Designing a nanobody against an SseB family protein

The surface this nanobody covers is a largely nonpolar patch of strands, bordered by a helix and a glycine-rich loop. It belongs to an SseB family protein from Streptomycetaceae.

Target sequence: MLGDFRRTAVLVPFDEHDSLWTADFGGVRWICAFSDEAALADFARARGEAGRVRTYRTVLGARLLDVMVPMLPGPAGVALDAGADGGMLFPPVAGIVPDAVAVDLGGSR

Starting nanobody: DVQLVESGGGLVQPGGSLRLSCAASESVTSRHMMAWYRQGPGEQRELVAVITAGGNTYYADSVKGRFTISRDNAKNMVYLLMSNLRPEDTAVYYCNRLFIKPWGQGTQVTVSS

A model of the two together, with the target as the first chain:
Amino acid sequence: MLGDFRRTAVLVPFDEHDSLWTADFGGVRWICAFSDEAALADFARARGEAGRVRTYRTVLGARLLDVMVPMLPGPAGVALDAGADGGMLFPPVAGIVPDAVAVDLGGSR
Amino acid sequence: DVQLVESGGGLVQPGGSLRLSCAASESVTSRHMMAWYRQGPGEQRELVAVITAGGNTYYADSVKGRFTISRDNAKNMVYLLMSNLRPEDTAVYYCNRLFIKPWGQGTQVTVSS
């Protein structure tokens, strides 16, 4: 699961302001990432924002968790494949993101 | 378009329990990340619980330890079991895929002594 994600290339969309697509839940900023173009298209269509997905970058899951998450202000995680089959969350906790940016979310995860 | 119908709300006393149900018009509840949201009087809608396709669960701090999200794939249903309810849990509760709009009608939960 985590190990497989870290070795997988995923699509990370950017909005019309050249910013990462994120959503907030539980005090965490979730980077929206997608297994393939079909999953990204499904998400954009389901949100009514198909025309706003102008560009994306392909990155390894490890780079997303180890490099991109720490670059964001405040606690951040990754939401994989929201609005498509097989979605997962990677919260900003020890063992998932670097310890320096890990937080205690106060419960079972 | 996926249609979602919430049910199971009602009036309960503090400390009580309720189970909310969410039925989808399609089999998305078994394959997608699903979430419960709520909106209290004069408040913005907040996300309270998530269940992933693989069955992992996540909760807002305000409900952690009291609410349980679950899924019945055979019935295409998602549930929210709410225990030890407090007046602050009073809200309209909505079900949808995680981070997706639009919302259904919701189901009202009222917790009062």
């Amino acid at each position: 699961m985590l190990g497989d994600f870290r070795r997988t290339a995923v699509l990370v969309p950017f909005d019309e302001h050249d910013s990462l697509w994120t959503a907030d839940f539980g005090g965490v900023r979730w980077i929206c990432a997608f297994s393939d173009e079909a999953a990204l298209a499904d998400f954009a269509r389901a949100r009514g924002e198909a025309g706003r997905v102008r560009t994306y970058r392909t990155v390894l899951g490890a780079r997303l968790l180890d490099v991109m998450v720490p670059m964001l202000p405040g606690p951040a995680g990754v939401a994989l494949d929201a609005g498509a089959d097989g979605g997962m969350l990677f919260p900003p906790v020890a063992g998932i993101v670097p310890d320096a940016v890990a937080v205690d979310l106060g419960g079972s995860r | 378009d996926v249609q979602l119908v919430e049910s199971g709300g009602g009036l309960v006393q503090p400390g009580g329990s309720l189970r909310l149900s969410c039925a989808a018009s399609e089999s998305v509840t078994s394959r997608h990340m699903m979430a419960w949201y709520r909106q209290g009087p004069g408040e913005q809608r907040e996300l309270v619980a998530v269940i992933t396709a693989g069955g992992n669960t996540y909760y807002a701090d305000s409900v952690k330890g009291r609410f349980t999200i679950s899924r019945d794939n055979a019935k295409n249903m998602v549930y929210l079991l709410m225990s030890n309810l407090r007046p602050e849990d009073t809200a309209v509760y909505y079900c949808n895929r995680l981070f997706i709009k639009p919302w259904g009608q919701g189901t009202q939960v009222t917790v009062s002594s």

Numbering runs sequentially along each chain and follows no antibody scheme. Every structure and outcome here comes from computation, with nothing measured in a laboratory. Each round makes replacements in the nanobody and compares the result with the parent sequence, the best design so far.

Round 1. Problem: Thr57 in CDR2 only grazes the target's Ser108 and Arg109. What does T57E do? Solution: Predicted affinity is about the same, and the parent sequence stays. Glu57 finds no steady partner, while the binder's Tyr58 and Lys64 lose contacts with the target's Pro91 and Gly106. An arginine nearby evidently does not guarantee a salt bridge.

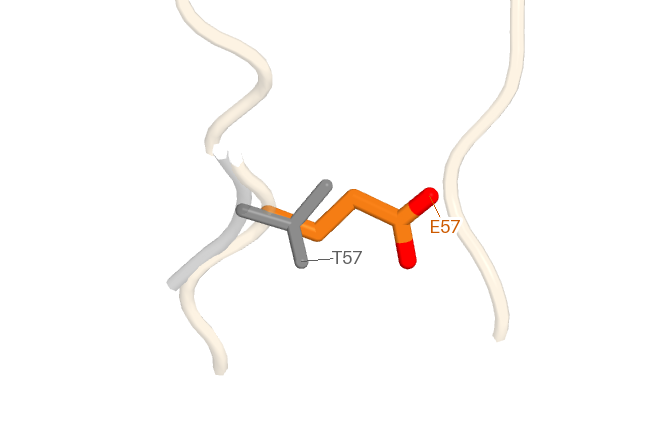
T57E, with no target residue near enough to draw; close-ups show the old side chain in gray, the new in orange and target residues in blue. Each close-up shows one of several predicted models, with close polar atoms joined by dashes; the text counts only contacts that most of the models share.

Round 2. Problem: Met33 in CDR1 lies against the target's Ala82, Gly87, Met88 and Leu89. How does M33F fare? Solution: Predicted affinity falls sharply, and the replacement is dropped. No reliable bound arrangement emerges. A flexible methionine can bend to fit between loop and strand, where a rigid ring probably cannot.

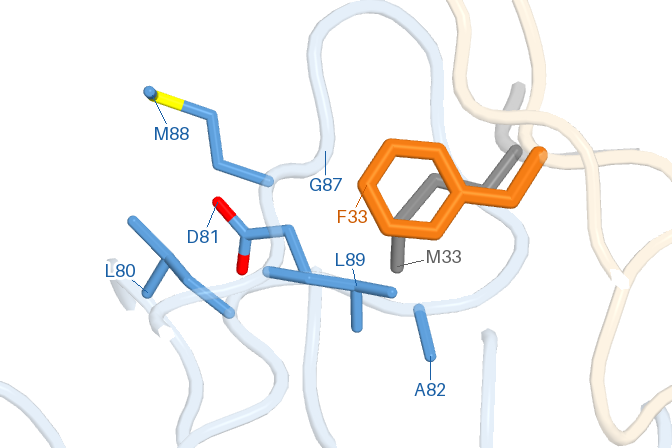
M33F among the target's Leu80, Asp81, Ala82, Gly87, Met88 and Leu89.

Round 3. Problem: Arg31 in CDR1 forms a salt bridge with the target's Asp85 and a backbone hydrogen bond with Gly86. The binder's Val50, in CDR2, rests on the target's Phe25. What follows from R31H with V50L? Solution: This is a far poorer predicted binder, and it is set aside. Its placement is uncertain. Histidine is shorter than arginine and mostly uncharged, so the salt bridge may be lost, but leucine could also be responsible.

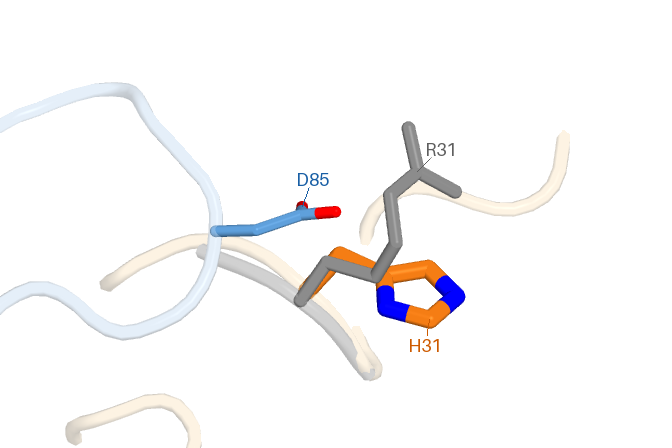
R31H beside the target's Asp85.

Round 4. Problem: Tyr58 in CDR2 contacts the target's Leu89 and Pro91, and Ile100 in CDR3 contacts its Phe43, Ala46 and Gly83. What happens with Y58G and I100T? Solution: Predicted affinity is much lower, so neither is kept. The complex cannot be modelled with confidence. Both replacements remove nonpolar surface from the interface, a plausible cost that cannot be divided between them.

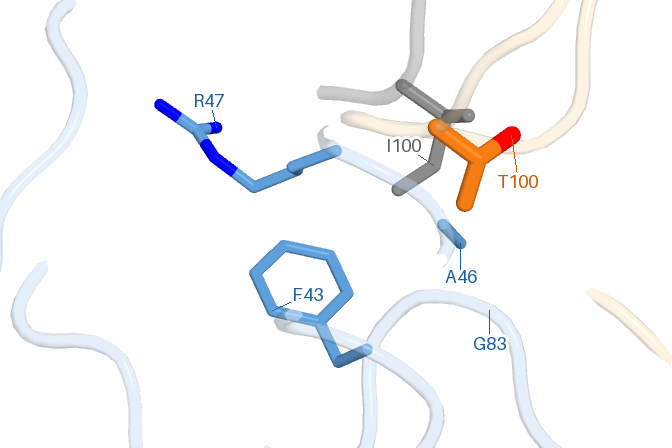
I100T with the target's Phe43, Ala46, Arg47 and Gly83.

Round 5. Problem: The binder's Val50 touches the target's Phe25, and Leu98 in CDR3 touches its Leu89. What is the effect of V50L with L98I? Solution: Predicted affinity falls steeply, and the parent sequence stands. There is no trustworthy pose to inspect. Both side chains remain hydrophobic but branch differently, so shape may matter here. V50L also appears in round 3, though never alone.

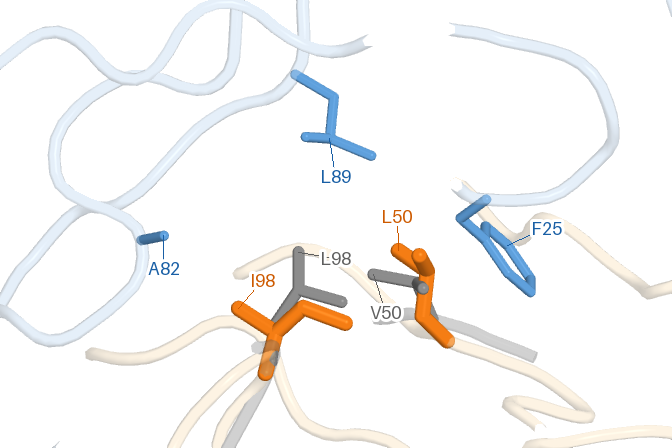
L98I and V50L near the target's Phe25, Ala82 and Leu89.

Round 6. Problem: Asn56 in CDR2 has no steady target contact, while the binder's Ile100 meets the target's Phe43, Ala46 and Gly83. How do N56L and I100Q compare? Solution: The variant is a poorer predicted binder and is discarded. Leu56 also lacks a partner. Gln100 keeps Ala46 and Gly83 but loses Phe43, and the binder's Lys64 loses its hydrogen bond to the target's Gly106. A polar amide probably suits the aromatic ring less well, although the replacements are not separated.

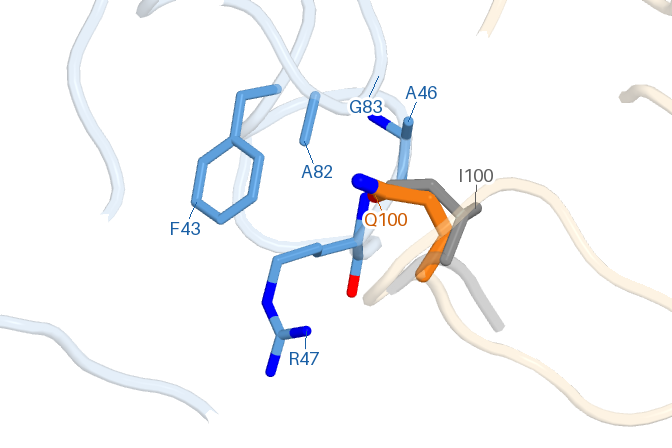
I100Q with the target's Phe43, Ala46, Arg47, Ala82 and Gly83.

Round 7. Problem: Arg97 in CDR3 just brushes the target's Ala46 and Gly83. What comes of R97H? Solution: Predicted affinity is far lower, and arginine stays. The variant has no dependable docking position. Such light contacts do not explain the loss; arginine may support the shape of CDR3 or help through its charge.

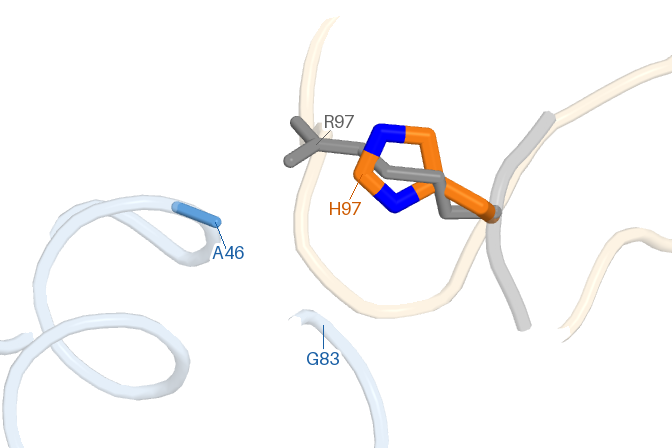
R97H, laid onto the parent's pose, near the target's Ala46 and Gly83.

Round 8. Problem: The binder's Tyr58 lies on the target's Leu89 and Pro91. Phe99 in CDR3 sits among the target's Ala23, Trp30, Phe43 and Ala79, its backbone hydrogen-bonded to Arg47. What do Y58F and F99L do? Solution: Predicted affinity holds level, leaving the parent sequence in place. Phe58 only skims the target's Trp30 and Leu105. Leu99 contacts Ala23, Phe25, Phe43 and Ala82 and keeps the hydrogen bond. The binder's Leu98 and Lys101 gain the target's Phe25 and Arg47, respectively, while its Lys64 leaves Gly106. Nonpolar contacts seem to rearrange with little net cost.

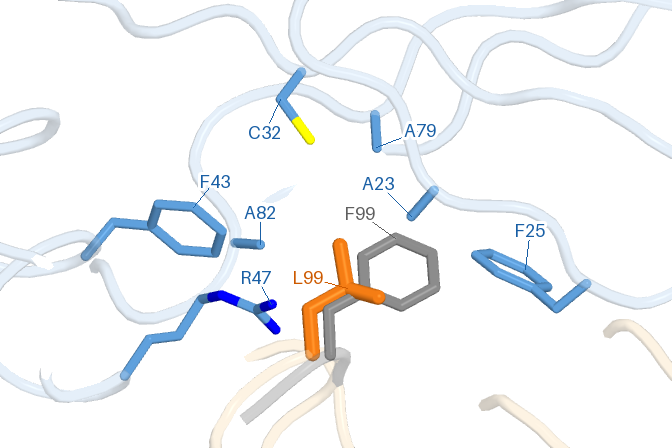
F99L among the target's Ala23, Phe25, Cys32, Phe43, Arg47, Ala79 and Ala82.

Round 9. Problem: The binder's Met33 touches the target's Ala82, Gly87, Met88 and Leu89, and its Leu98 shares that leucine. What results from M33F with L98D? Solution: Predicted affinity falls a long way, and both are rejected. No convincing complex is found. Placing a charge against leucine is probably costly, but M33F alone causes a large loss, so this round says little about aspartate.

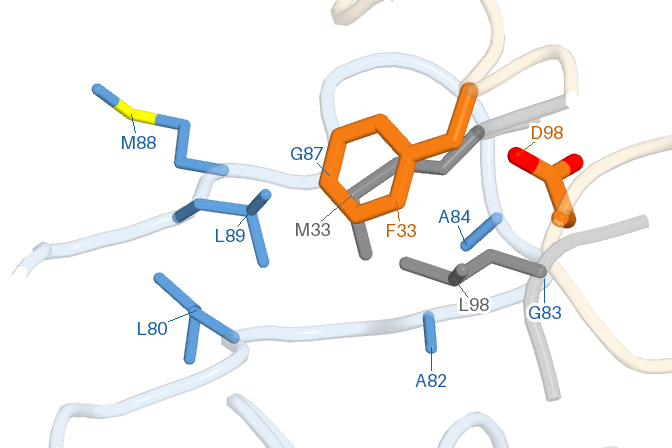
M33F and L98D near the target's Leu80, Ala82, Gly83, Ala84, Gly87, Met88 and Leu89.

Round 10. Problem: His32 in CDR1 contacts the target's Gly83 and Ala84 and hydrogen-bonds to Asp85. Ala53 in CDR2 touches the target's Gly86, with a backbone hydrogen bond to Gly87. What about H32S with A53P? Solution: Predicted affinity rises, and this becomes the parent sequence. Ser32 hydrogen-bonds to the backbone of Ala84, and Pro53 keeps Gly86 but loses the bond to Gly87. The binder's Arg97 now packs against the target's Gly83 and bonds to its backbone, while Tyr58 and Lys64 lose the target's Pro91 and Gly107. Serine may let the target loop approach, and proline may stiffen CDR2; neither can be credited alone.

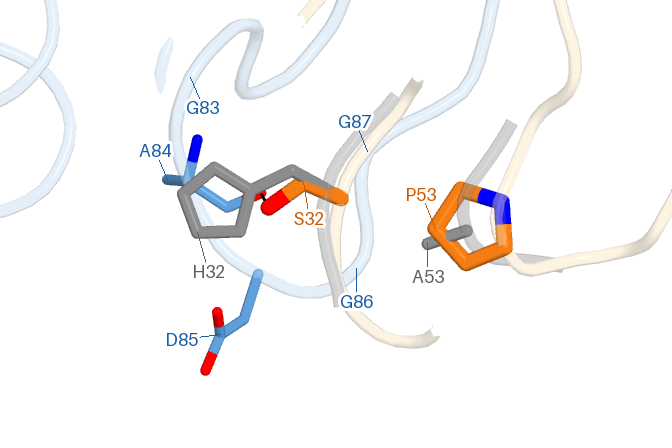
H32S and A53P along the target's loop from Gly83 to Gly87.

Round 11. Problem: The binder's Tyr58 now rests on the target's Phe25 and Leu89, and its Ile100 on Phe43, Ala46, Arg47 and Gly83. How do Y58D and I100N fare? Solution: The result is a much poorer predicted binder and goes no further. Its binding geometry is unresolved. As in round 4, both positions lose nonpolar bulk, and these short polar groups probably match the hydrophobic surface badly.

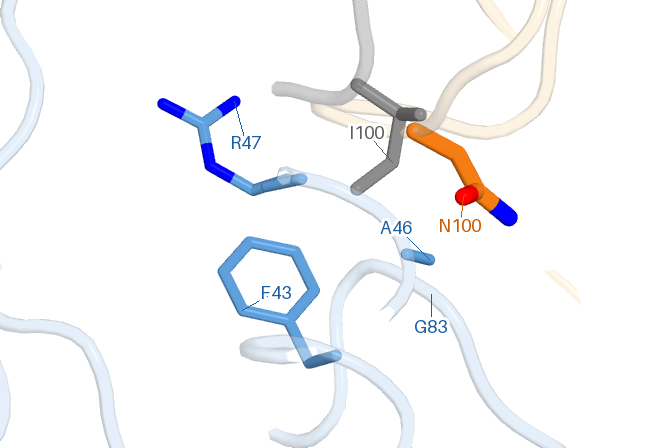
I100N with the target's Phe43, Ala46, Arg47 and Gly83.

Round 12. Problem: Tyr59 in CDR2 makes only glancing contact with the target's Phe25. What does Y59R change? Solution: Predicted affinity is essentially unchanged, and the replacement is not adopted. Arg59 hydrogen-bonds to the backbone of the target's Ser108, and the binder's Phe99 gains the target's Cys32. A bond to the probably mobile end of a chain may be worth little.

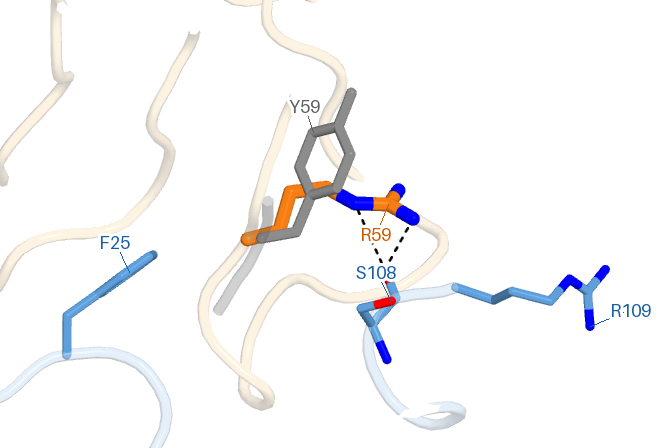
Y59R with the target's Phe25, Ser108 and Arg109.

Round 13. Problem: The binder's Tyr59 still just reaches the target's Phe25. What happens when Y59F removes its hydroxyl? Solution: Predicted affinity is higher, and Phe59 joins the parent sequence. The ring lightly touches the target's Phe25 and Gly26. The contacts change too little to explain the gain.

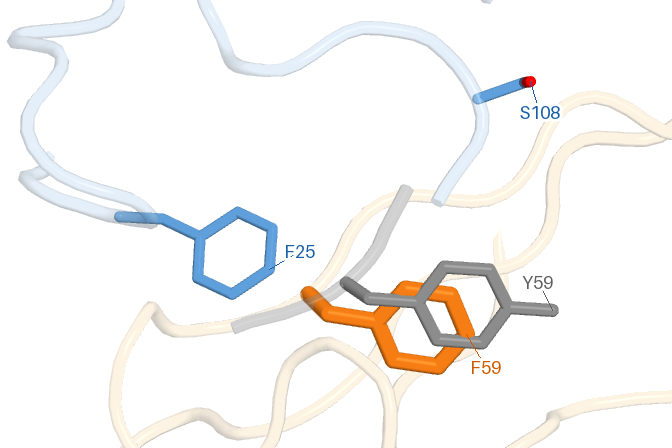
Y59F with the target's Phe25 and Ser108.

Round 14. Problem: The binder's Phe99 packs among the target's Ala23, Trp30, Phe43 and Ala79 and bonds through its backbone to Arg47. What is the outcome of F99T? Solution: Predicted affinity falls drastically, so phenylalanine is retained. The model cannot place the variant securely. Leucine is tolerated here in round 8, which suggests that the pocket needs hydrophobic bulk and that threonine is too small and polar.

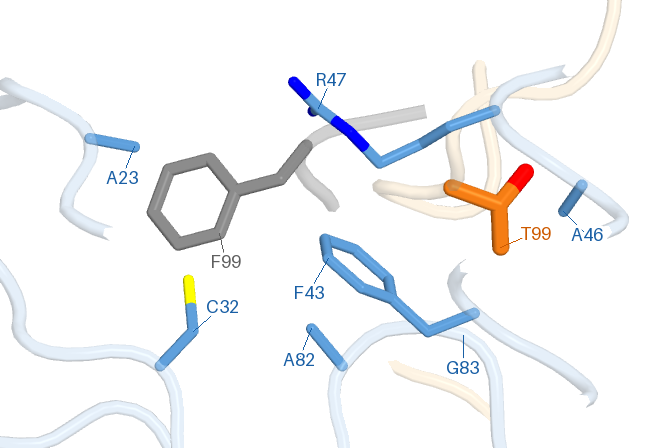
F99T, laid onto the parent's pose, among the target's Ala23, Cys32, Phe43, Ala46, Arg47, Ala82 and Gly83.

Round 15. Problem: The binder's Val50 sits against the target's Phe25. What does the extra carbon of V50I bring? Solution: Predicted affinity is lower, and the parent sequence remains. Ile50 reaches the target's Leu89 as well as Phe25, but the binder's Ile100 loses the target's Arg47. With this parent's neighboring side chains, added bulk may shift the fit elsewhere.

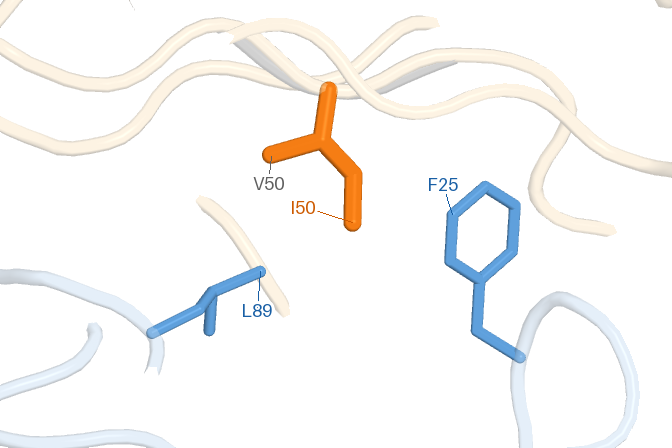
V50I against the target's Phe25 and Leu89.

Round 16. Problem: Thr29 in CDR1 has no lasting target contact, and the binder's Phe59 grazes the target's Phe25 and Gly26. What follows from T29V with F59Y? Solution: This poorer predicted binder is not carried forward. Val29 finds no partner, and Tyr59 grazes the same residues, so the contacts offer no explanation. The result agrees with round 13 in favoring phenylalanine, though T29V may contribute.

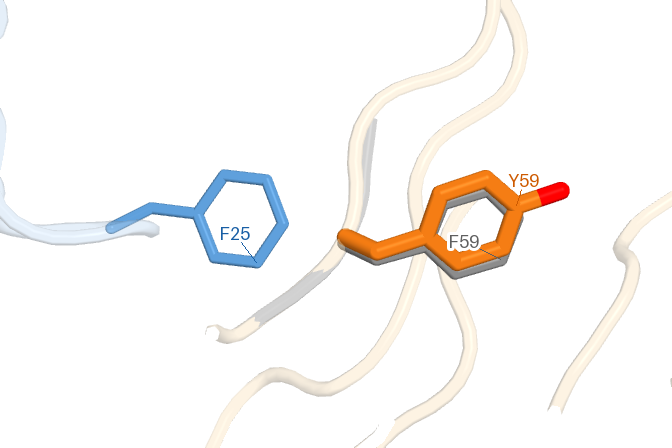
F59Y beside the target's Phe25.

Round 17. Problem: The binder's Val50 contacts the target's Phe25, while its Leu98 now only skims the target's Phe43, Ala82, Gly83 and Leu89. How does V50I fare with L98A? Solution: The pair gives a better predicted binder and becomes the parent sequence. Ile50 packs against Phe25 and Leu89, Ala98 brushes Ala82 and Gly83, and the binder's Phe99 gains the target's Phe25. Since V50I alone lowers predicted affinity in the same parent, L98A makes the difference, perhaps by freeing room around Leu89. Whether alanine would help without isoleucine is untested.

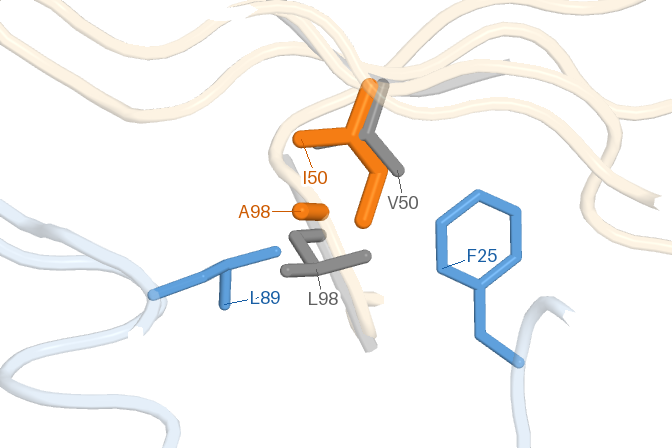
V50I and L98A with the target's Phe25 and Leu89.

Round 18. Problem: The binder's Arg31 pairs with the target's Asp85 and bonds to the backbone of Gly86. Its Phe99 contacts the target's Ala23, Phe25, Trp30, Phe43 and Ala79 and bonds to Arg47. What do R31P and F99G do? Solution: Predicted affinity is very much lower, and both are abandoned. No credible pose results. Proline cannot form the salt bridge and glycine cannot fill the pocket, so either could account for the loss.

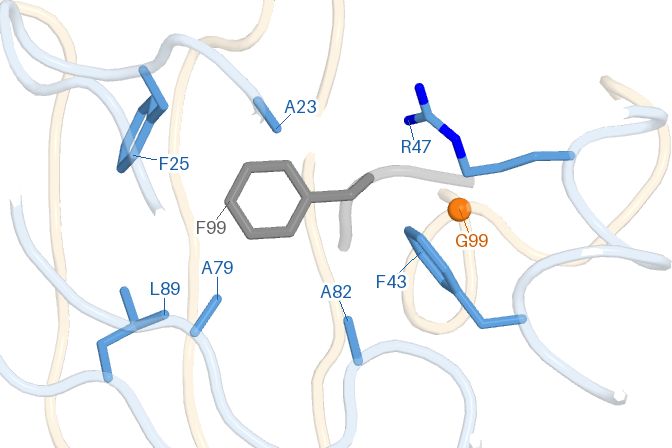
F99G, laid onto the parent's pose, among the target's Ala23, Phe25, Phe43, Arg47, Ala79, Ala82 and Leu89.

The best design comes from round 17 and carries H32S, V50I, A53P, Y59F and L98A. It is a far better predicted binder than the start, with a confidently modelled interface.

Final nanobody: DVQLVESGGGLVQPGGSLRLSCAASESVTSRSMMAWYRQGPGEQRELVAIITPGGNTYFADSVKGRFTISRDNAKNMVYLLMSNLRPEDTAVYYCNRAFIKPWGQGTQVTVSS

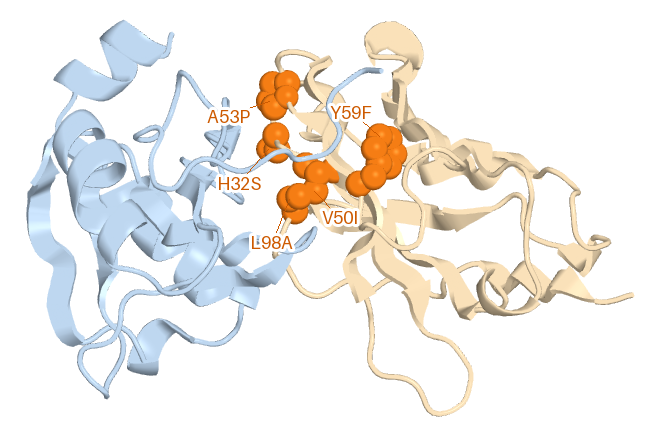
The final complex, with the target pale blue, the binder pale orange and side chains that differ from the start as orange spheres.

What does this target want from a binder? The predictions favor a large hydrophobic side chain at binder position 99, in the pocket formed by the target's Ala23, Phe25, Trp30, Phe43 and Ala79, with nonpolar Ile100 alongside on the helix. They favor covering the target's Phe25 and Leu89 with an aromatic ring at 58 and isoleucine at 50, the latter paired with a small alanine at 98. At 59, phenylalanine is preferred to tyrosine.

Along the target's glycine-rich loop, the predictions favor flexible Met33, the Ser32 and Pro53 pair, Arg97 bonding to the backbone of the target's Gly83, and Arg31 facing its Asp85. They weigh against phenylalanine at 33, histidine at 97 and threonine at 99. Less certainly, because these changes come only in pairs, they discourage losing Arg31, placing leucine at 50, and putting small or polar residues at 58 and 100.